Editing an antibody Fv against an RNA-binding protein

The starting design is an antibody Fv that sits across one face of its target, an RNA-binding protein. The heavy chain covers a set of strands and neighbouring loops, while the light chain reaches a helix and the tail. Nothing here has been tested at the bench: all structures and effects on binding are computed.

Target sequence: MGDLWLGNIDEDTTDDEIREFLCKYGFPSFDSIKRVPGTGERPAAVVTFDSVEPHVLRRFQPRLHNMLWKDRKLVVQVMPERHEH

Starting design: VH: EVQLVQSGAEVKKPGASVKVSCKASGYSLGQYIIHWVRQAPGQGLEWIGGILPAIDKLFYRRKFQGRVTMTADTSTSTVYMELSSLRSEDTAVYYCARNLGNKFYLDYWGQGTLVTVSS VL: DVQVTQSPSSLSASVGDRVTITCRSSESLLGSNGNNQLSWYLHKPGKAPQLLIYEASNRASGVPDRFSGSGSGTDFTLTISSLQPEDFATYYCQQGYDYPYTFGQGTKVEIK

Folding the sequences together gives this model.
């Protein structure tokens, strides 16, 4: 299981638009997404992949980080691994 | 002028619980994760876990899983850590600290809360 | 768990001395974004820890330029170029690559 931080996502961008964009660039469809509101700037999302290994996410991250999408420079980070019980 | 202000010192008996608060000011909780780190007497720093309040996402160190609960009240910009089934080795200064969700270093820390567990 | 080990555990130095503290990680801390996920903190008794260096080499806001960090991968160094009386403290490195976050055992810097 891996978590991906997507920064600089317009709050009007839909979950389906995000899913389609990530899939276009080689990610599998995410299993969940939660929005992290900005304080009027730089809204973000946390995208979770239940079956994707973090090392796989790390290979895709450089493709997307700093890419211009919907007139904004995307911030993409693989979050630290969680230890599940 | 970011500040994390913690609740006062606590004295507890073994088997009790303690709930420490951490009130944020000078910034919006927004995209920040609040972490808890403790230091027992004569020991180094030990990470306990963290919470991303905006999406209620929790990260617990395995050793504390089942004894620790972290919660947030976004209306008061306050995060809480509750540690149950206290033992003498839980005596420590407990710190809250923050990172921005995509930055993995703790840029501001609370002043610390001494929790003493003794009979 | 990723472990970090500091050296030395303690040292004594005079004002004006150059002080070097090392931190070695059990695994590479080079993140997928190309940044090393290692930070350094200063901790004085009765005070909150204070961030000095983030991502191996960047000084945090308000930190004097006598503090510098270097290194990549598994080997990292904190340098104080000219030790001042206010610099006696315990210094910690911390990895942010994986949970749990882990800290070195600390280096106590004492002024002669």
């Amino acid at each position: 299981m891996g978590d991906l931080w997507l920064g600089n996502i317009d709050e009007d961008t839909t979950d389906d638009e995000i899913r389609e964009f990530l899939c276009k660039y080689g990610f599998p469809s995410f299993d969940s997404i939660k929005r992290v509101p900005g304080t009027g700037e730089r809204p973000a999302a946390v995208v979770t992949f239940d079956s994707v290994e973090p090392h796989v996410l790390r290979r895709f991250q450089p493709r997307l980080h700093n890419m211009l999408w919907k007139d904004r420079k995307l911030v993409v980070q693989v979050m630290p691994e969680r230890h599940e019980h | 002028e970011v500040q994390l202000v913690q609740s006062g010192a606590e004295v507890k008996k073994p088997g009790a619980s303690v709930k420490v608060s951490c009130k944020a000011s000078g910034y919006s909780l927004g995209q920040y994760i609040i972490h808890w780190v403790r230091q027992a007497p004569g020991q180094g720093l030990e990470w306990i876990g963290g919470i991303l309040p905006a999406i209620d996402k929790l990260f617990y160190r395995r050793k504390f899983q089942g004894r620790v609960t972290m919660t947030a009240d976004t209306s008061t910009s306050t995060v809480y850590m509750e540690l149950s089934s206290l033992r003498s080795e839980d005596t420590a200064v407990y710190y809250c600290a923050r990172n921005l969700g995509n930055k993995f270093y703790l840029d501001y820390w609370g002043q610390g809360t001494l929790v003493t567990v003794s009979s | 768990d990723v472990q970090v080990t500091q050296s030395p555990s303690s040292l004594s130095a005079s004002v004006g001395d150059r002080v070097t503290i090392t931190c070695r990680s059990s695994e590479s801390l080079l993140g997928s974004n190309g940044n090393n996920q290692l930070s350094w903190y200063l901790h004085k008794p009765g005070k909150a820890p204070q961030l000095l260096i983030y991502e191996a080499s960047n000084r945090a806001s308000g930190v004097p330029d006598r503090f510098s960090g270097s290194g990549s991968g598994t080997d990292f160094t904190l340098t104080i170029s000219s030790l001042q009386p206010e610099d006696f403290a315990t210094y910690y490195c911390q990895q942010g690559y994986d949970y749990p976050y882990t800290f070195g055992q600390g280096t106590k810097v004492e002024i002669k």

Numbering runs sequentially along each chain, without an antibody scheme. Heavy-chain Gln31 and Asn102 both rest against target Trp5, and heavy-chain Ile55 lies over target Lys34 and Val46. The light-chain loops meet target Arg58, Gln61, Gln77 and the tail around Pro80. Each design is compared with the parent sequence, the best so far, and its edits carry forward only if it improves on that parent.

Light-chain Tyr97→Leu is predicted to be neutral, so the parent sequence stays. Tyrosine hydrogen-bonds to target Arg58 and packs against it, whereas leucine only grazes target Arg58 and Pro80. The tyrosine's contacts apparently bring little net benefit.

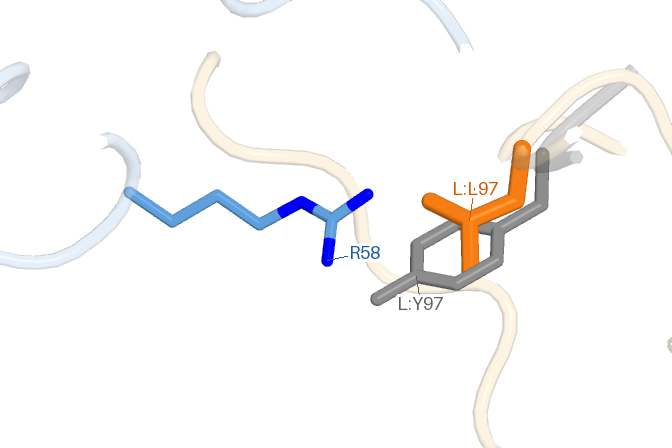
Light-chain Tyr97→Leu beside target Arg58, with the old side chain gray, the new one orange and the target blue. Only one of the repeated predictions is pictured each time, with dashes for its possible hydrogen bonds; the description keeps to bonds found in a majority of the models.

Heavy-chain Gln31→Leu/Leu52→Arg/Phe59→Leu/Phe104→Leu is expected to hurt badly. In the parent, Gln31 bonds to the target Arg42 backbone, Leu52 brushes target Trp5 and Val46, and the phenylalanines meet target Arg82 and Pro80. The variant cannot be placed reliably. A charge beside a nonpolar patch and the loss of two rings are plausible costs, but no edit can be singled out.

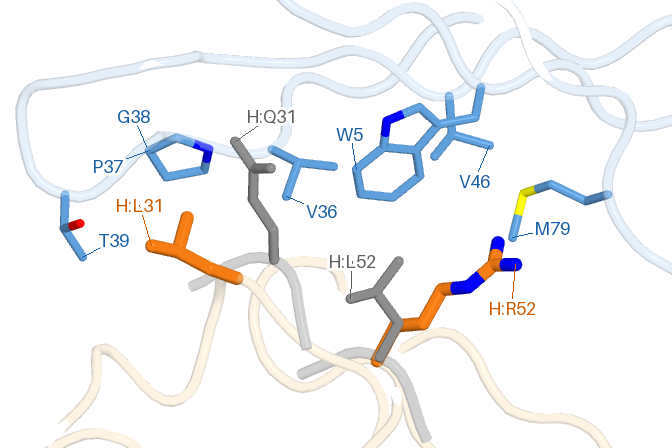
Heavy-chain Gln31→Leu/Leu52→Arg laid onto the parent's pose, near target Trp5, Val36 and Val46.

Heavy-chain Gly101→Met is predicted to be deleterious. Glycine lies at the edge of contact with target Trp5 and Met79, and with methionine no dependable pose emerges. The loop may lack room for a side chain, or need glycine's backbone flexibility.

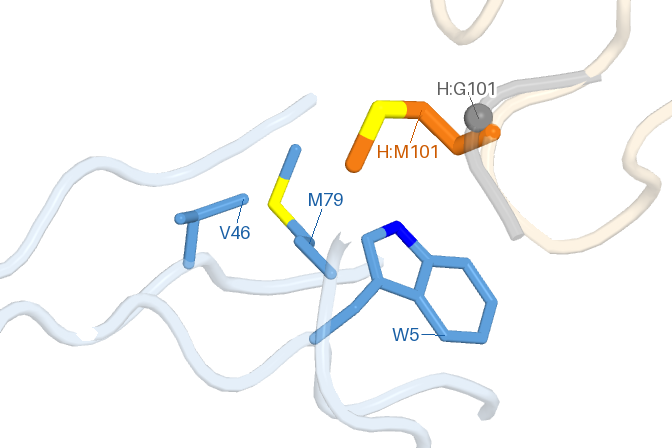
Heavy-chain Gly101→Met with target Trp5, Val46 and Met79.

Little change is expected from heavy-chain Lys57→Thr. Threonine still touches target Arg82 but gives up lysine's salt bridge to target Asp3. It also removes a positive charge beside that arginine, so lost attraction and relieved repulsion may cancel.

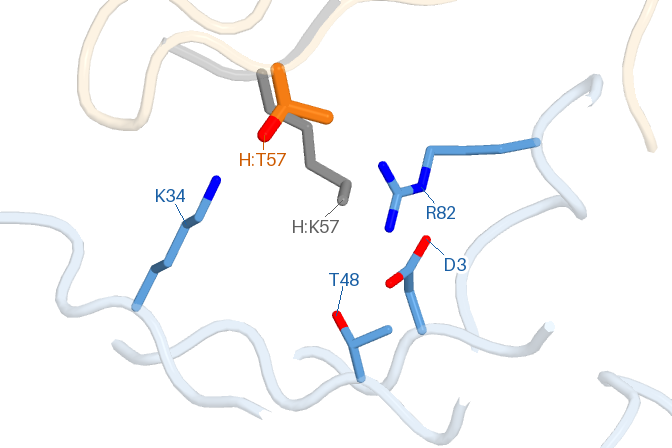
Heavy-chain Lys57→Thr with target Asp3 and Arg82.

For light-chain Ser32→Thr, the prediction is neutral. Serine rests on target Arg58 and Gln61; threonine keeps the first contact, hydrogen-bonds to the second and reaches target Pro62. Heavy-chain Ser28 meanwhile loses its packing against target Thr39, perhaps offsetting the gain.

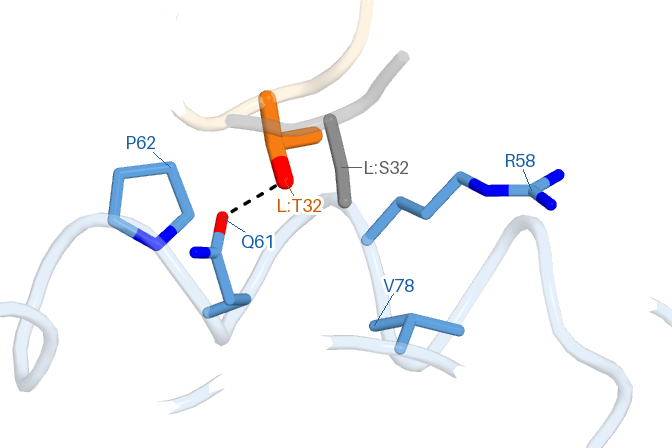
Light-chain Ser32→Thr with target Arg58, Gln61 and Pro62.

Heavy-chain Asn102→Tyr is predicted to be beneficial and enters the parent sequence. Tyrosine keeps asparagine's contacts with target Trp5 and Gln77 and adds target Val75. The larger side chain probably helps by covering more nonpolar strand surface.

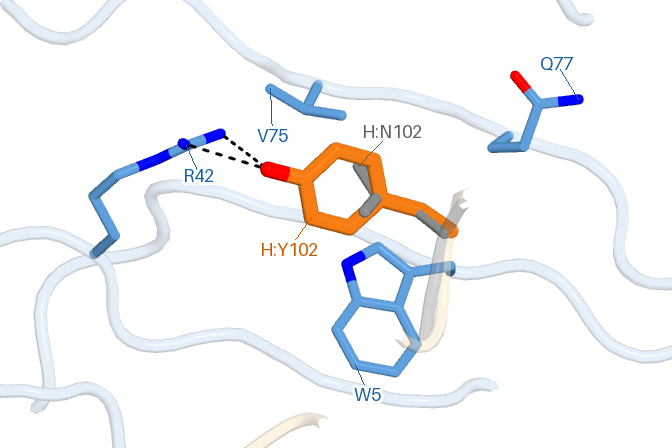
Heavy-chain Asn102→Tyr with target Trp5, Val75 and Gln77.

Heavy-chain Gly101→Trp with light-chain Asn33→Thr/Tyr99→Ile/Pro100→Ser is predicted to be strongly deleterious. The parent's light-chain Asn33 bonds to target Gln77, and its Tyr99 lies against target Pro80 and Glu81. What replaces these contacts is uncertain. Bulk at the glycine is a suspect, though any of the four edits could contribute.

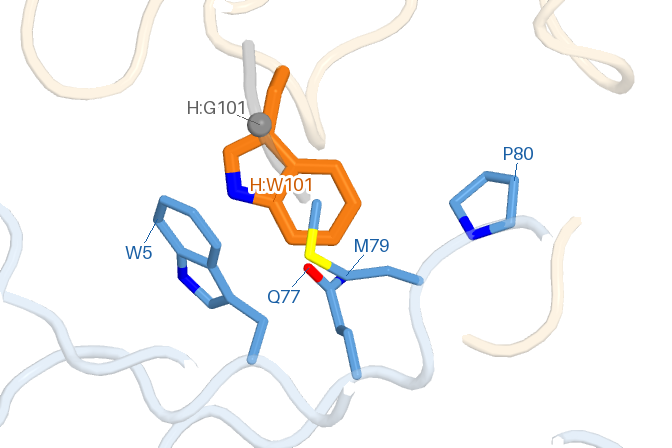
Heavy-chain Gly101→Trp with target Trp5, Gln77, Met79 and Pro80.

Heavy-chain Gly101→Met, now beside Tyr102, is expected to hurt severely. Again the Fv has no convincing placement, which suggests that the new neighbour does not make room for methionine near target Trp5 and Met79.

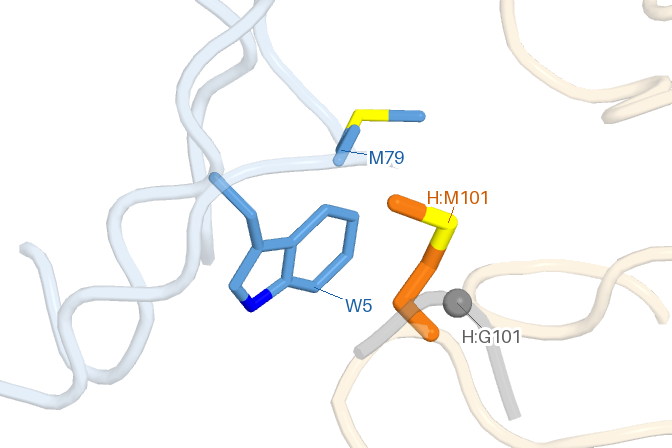
Heavy-chain Gly101→Met with target Trp5 and Met79.

Heavy-chain Phe59→Tyr makes no clear predicted difference. Phenylalanine packs against target Arg82, while tyrosine only skims target Asp3, Met79 and Arg82. The added hydroxyl seems to find no steady partner.

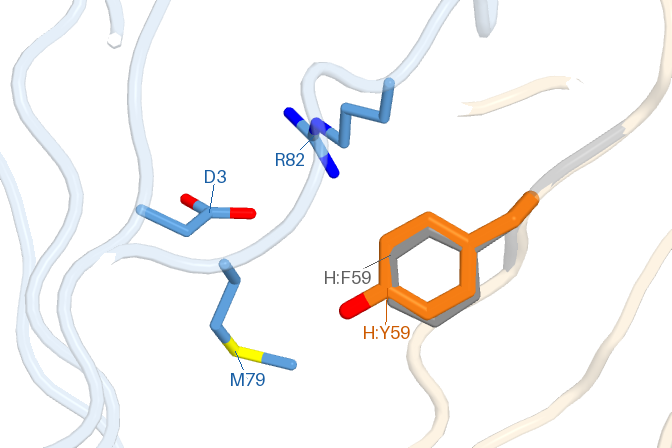
Heavy-chain Phe59→Tyr with target Asp3, Met79 and Arg82.

Combining heavy-chain Ile55→Tyr/Phe59→Tyr/Gly101→Asn with light-chain Tyr101→Leu is predicted to be highly deleterious. The new contacts cannot be read with confidence. Since Phe59→Tyr is tolerated alone, likelier causes are the lost glycine, a bulky ring over target Lys34 and Val46, or the light-chain change near target Pro80.

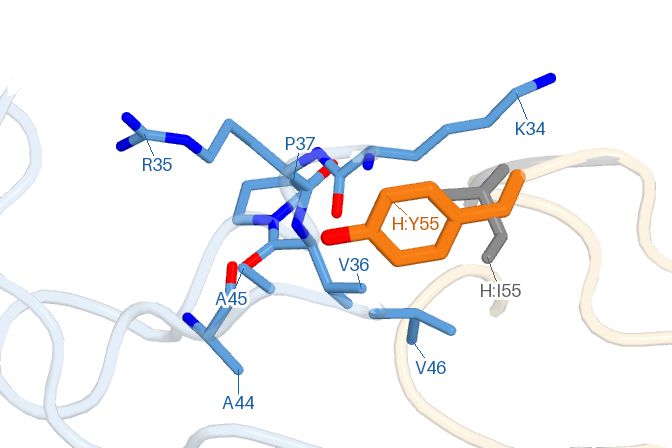
Heavy-chain Ile55→Tyr laid onto the parent's pose, near target Lys34, Val36 and Val46.

Heavy-chain Gln31→Asn is expected to hurt. Both amides lie against target Trp5 and Val36, but asparagine lacks the hydrogen bond to the target Arg42 backbone. One methylene shorter, it probably has too little reach for this site.

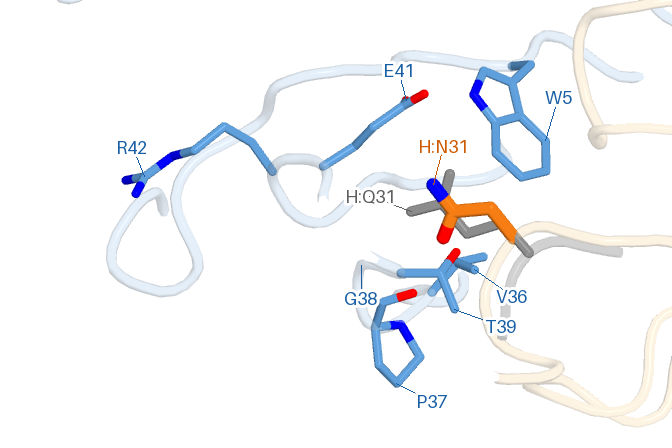
Heavy-chain Gln31→Asn with target Trp5, Val36 and Arg42.

Heavy-chain Gln31→Gly/Leu58→Ala/Phe104→Pro plus light-chain Tyr99→Asp is expected to hurt greatly. The design removes side chains that cover target Trp5, Val36, Gln77 and Met79 through Glu81, and it yields no trustworthy pose. The damage cannot be divided among the edits.

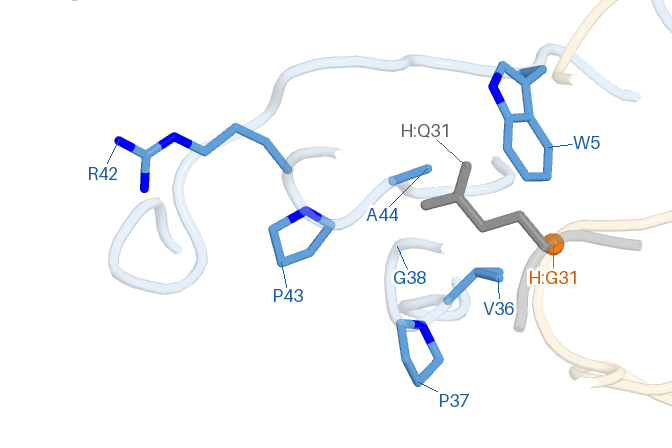
Heavy-chain Gln31→Gly with target Trp5, Val36 and Arg42.

Light-chain Tyr99→His is predicted to be neutral. Histidine stays against target Pro80 and trades packing on target Glu81 for a hydrogen bond to its backbone. A smaller ring appears sufficient here.

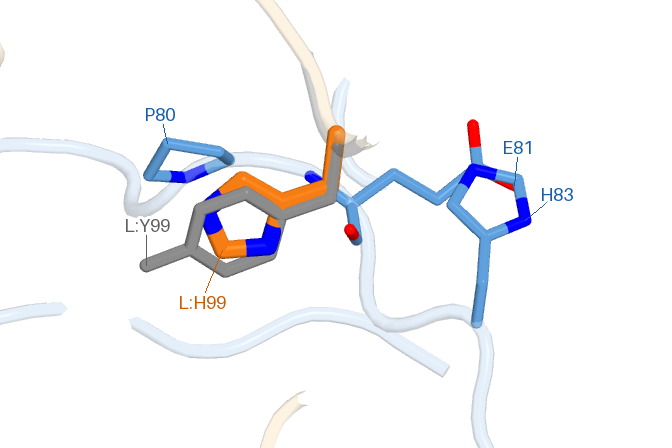
Light-chain Tyr99→His with target Pro80, Glu81 and His83.

With heavy-chain Tyr102→Gln, predicted binding is about unchanged, and tyrosine stays. Glutamine still covers target Trp5 and Val75 and adds a hydrogen bond to the tryptophan, although this position and heavy-chain Phe104 stop packing against target Gln77. Reaching the valine may matter more than being aromatic.

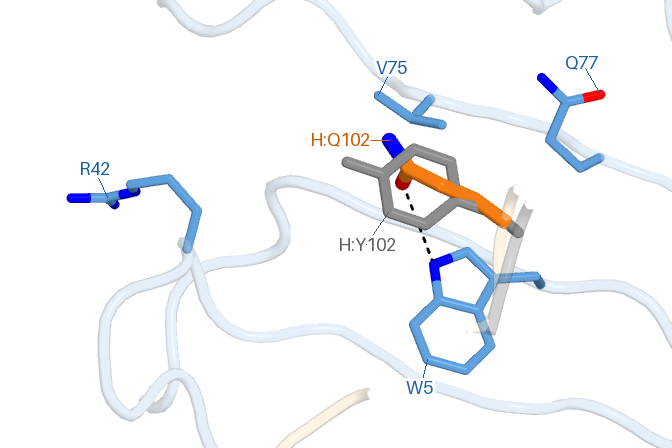
Heavy-chain Tyr102→Gln with target Trp5, Val75 and Gln77.

Light-chain Tyr97→Leu, retried with heavy-chain Tyr102 present, is expected to help and joins the parent sequence. Leucine gives up hydrogen bonds and packing with target Arg58, and heavy-chain Phe104 loses contact with target Gln77. These contacts do not explain the gain, but an edit that is neutral in one parent can evidently fare differently in another.

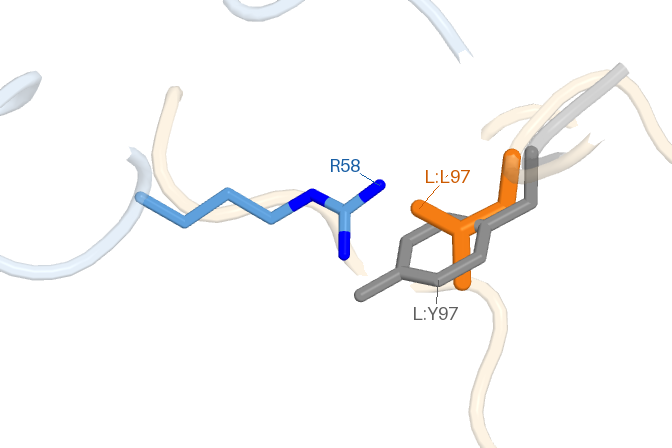
Light-chain Tyr97→Leu with target Arg58.

Heavy-chain Ser28→Gln/Gln31→Met with light-chain Ser32→Gln/Leu97→Val is predicted to be neutral overall. Methionine keeps the packing on target Trp5 and Val36 but loses bonds to the target backbone, and light-chain Asp98 loses its salt bridge to target Arg58. In return, heavy-chain Gln28 settles against target Thr39, and light-chain Gln32 bonds to target Gln77 and the Val78 backbone. Gains and losses may balance.

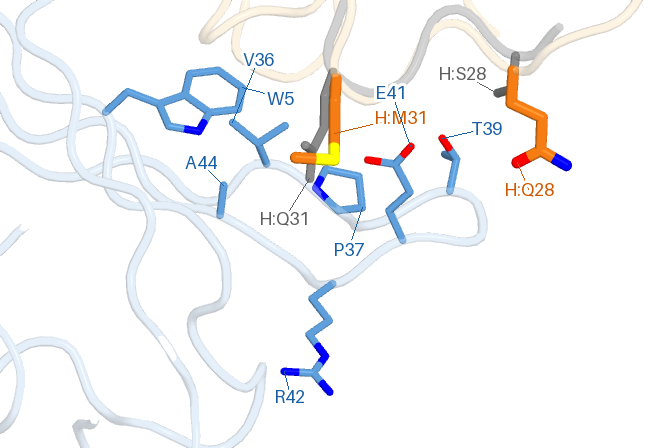
Heavy-chain Ser28→Gln/Gln31→Met with target Trp5, Val36 and Thr39.

Heavy-chain Leu29→Phe/Gly30→Ser with light-chain Gly31→Asp/Asn33→Ser is predicted to be beneficial, and all four edits carry forward. Heavy-chain Ser30 bonds to the target Pro37 backbone, where glycine only brushes nearby residues. Light-chain Asp31 adds a bond to target Gln77, and Ser33 keeps asparagine's partners, target Gln61 and Gln77. Heavy-chain Phe29 makes no lasting target contact, while Phe104 regains target Gln77 and Met79. The new polar contacts plausibly help, but the credit belongs to the group.

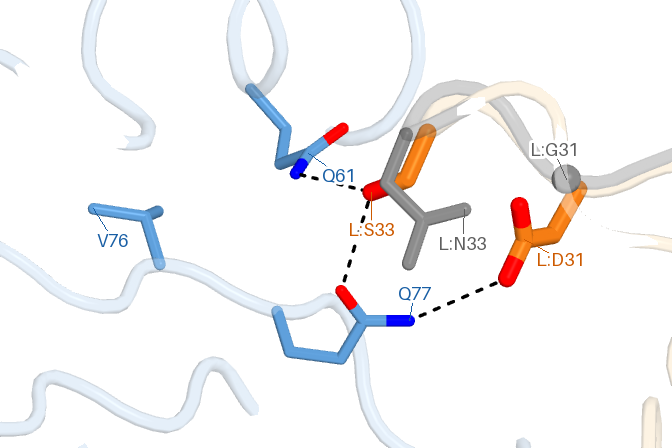
Light-chain Gly31→Asp/Asn33→Ser with target Gln61, Val76 and Gln77.

Light-chain Tyr99→Asp, on its own, is predicted to be strongly deleterious. Aspartate bonds to the target Glu81 backbone but loses the ring's packing on target Pro80 and Arg82, and it places a negative charge beside the glutamate. Contacts with target Trp5, Arg58 and Gln77 also vanish as others form, so repulsion and lost packing may shift the whole Fv.

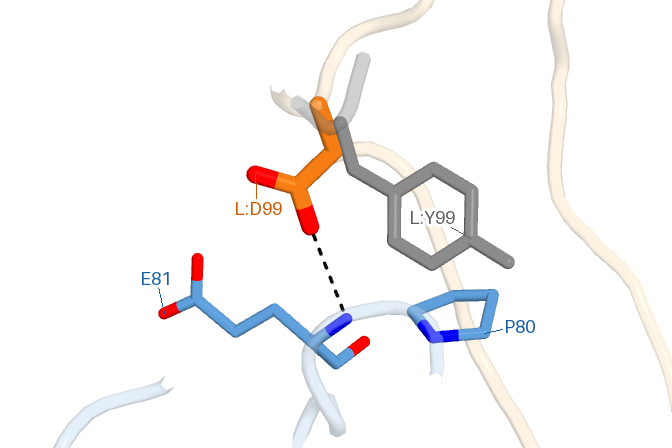
Light-chain Tyr99→Asp near target Pro80 and Glu81, with the parent laid onto the new pose.

The best design carries heavy-chain Leu29→Phe/Gly30→Ser/Asn102→Tyr and light-chain Gly31→Asp/Asn33→Ser/Tyr97→Leu. It is predicted to bind far better than the start, with moderate confidence in the modelled interface.

Final design: VH: EVQLVQSGAEVKKPGASVKVSCKASGYSFSQYIIHWVRQAPGQGLEWIGGILPAIDKLFYRRKFQGRVTMTADTSTSTVYMELSSLRSEDTAVYYCARNLGYKFYLDYWGQGTLVTVSS VL: DVQVTQSPSSLSASVGDRVTITCRSSESLLDSSGNNQLSWYLHKPGKAPQLLIYEASNRASGVPDRFSGSGSGTDFTLTISSLQPEDFATYYCQQGLDYPYTFGQGTKVEIK

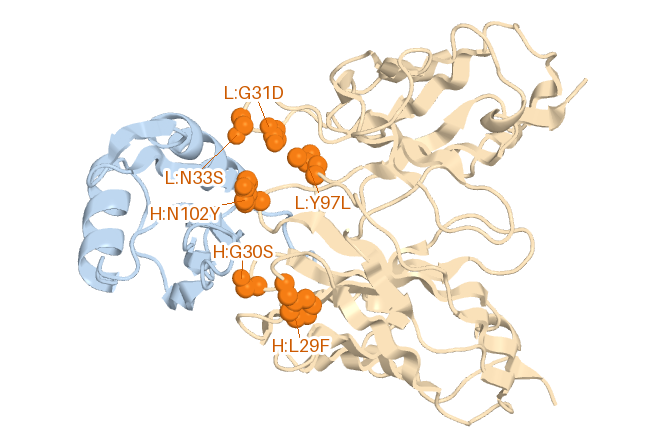
The final complex, with the target pale blue, the Fv pale orange and side chains that differ from the start as orange spheres.

The predictions favor a binder that covers target Trp5 and its neighbours with side chains of sufficient reach: glutamine rather than asparagine at heavy-chain 31, and tyrosine or glutamine at heavy-chain 102 to meet target Val75. Heavy-chain Ile55 and Phe104 supply nonpolar packing, though neither is tested alone. A ring at light-chain 99, tyrosine or histidine, suits target Pro80. Small polar residues at heavy-chain 30 and light-chain 31 and 33, favored as a set with heavy-chain Phe29, bond to target Pro37, Gln61 and Gln77. Leucine serves at light-chain 97, and the salt bridge from heavy-chain Lys57 appears dispensable. The predictions argue against replacing heavy-chain Gly101, shortening heavy-chain Gln31, or putting aspartate at light-chain 99 beside target Glu81.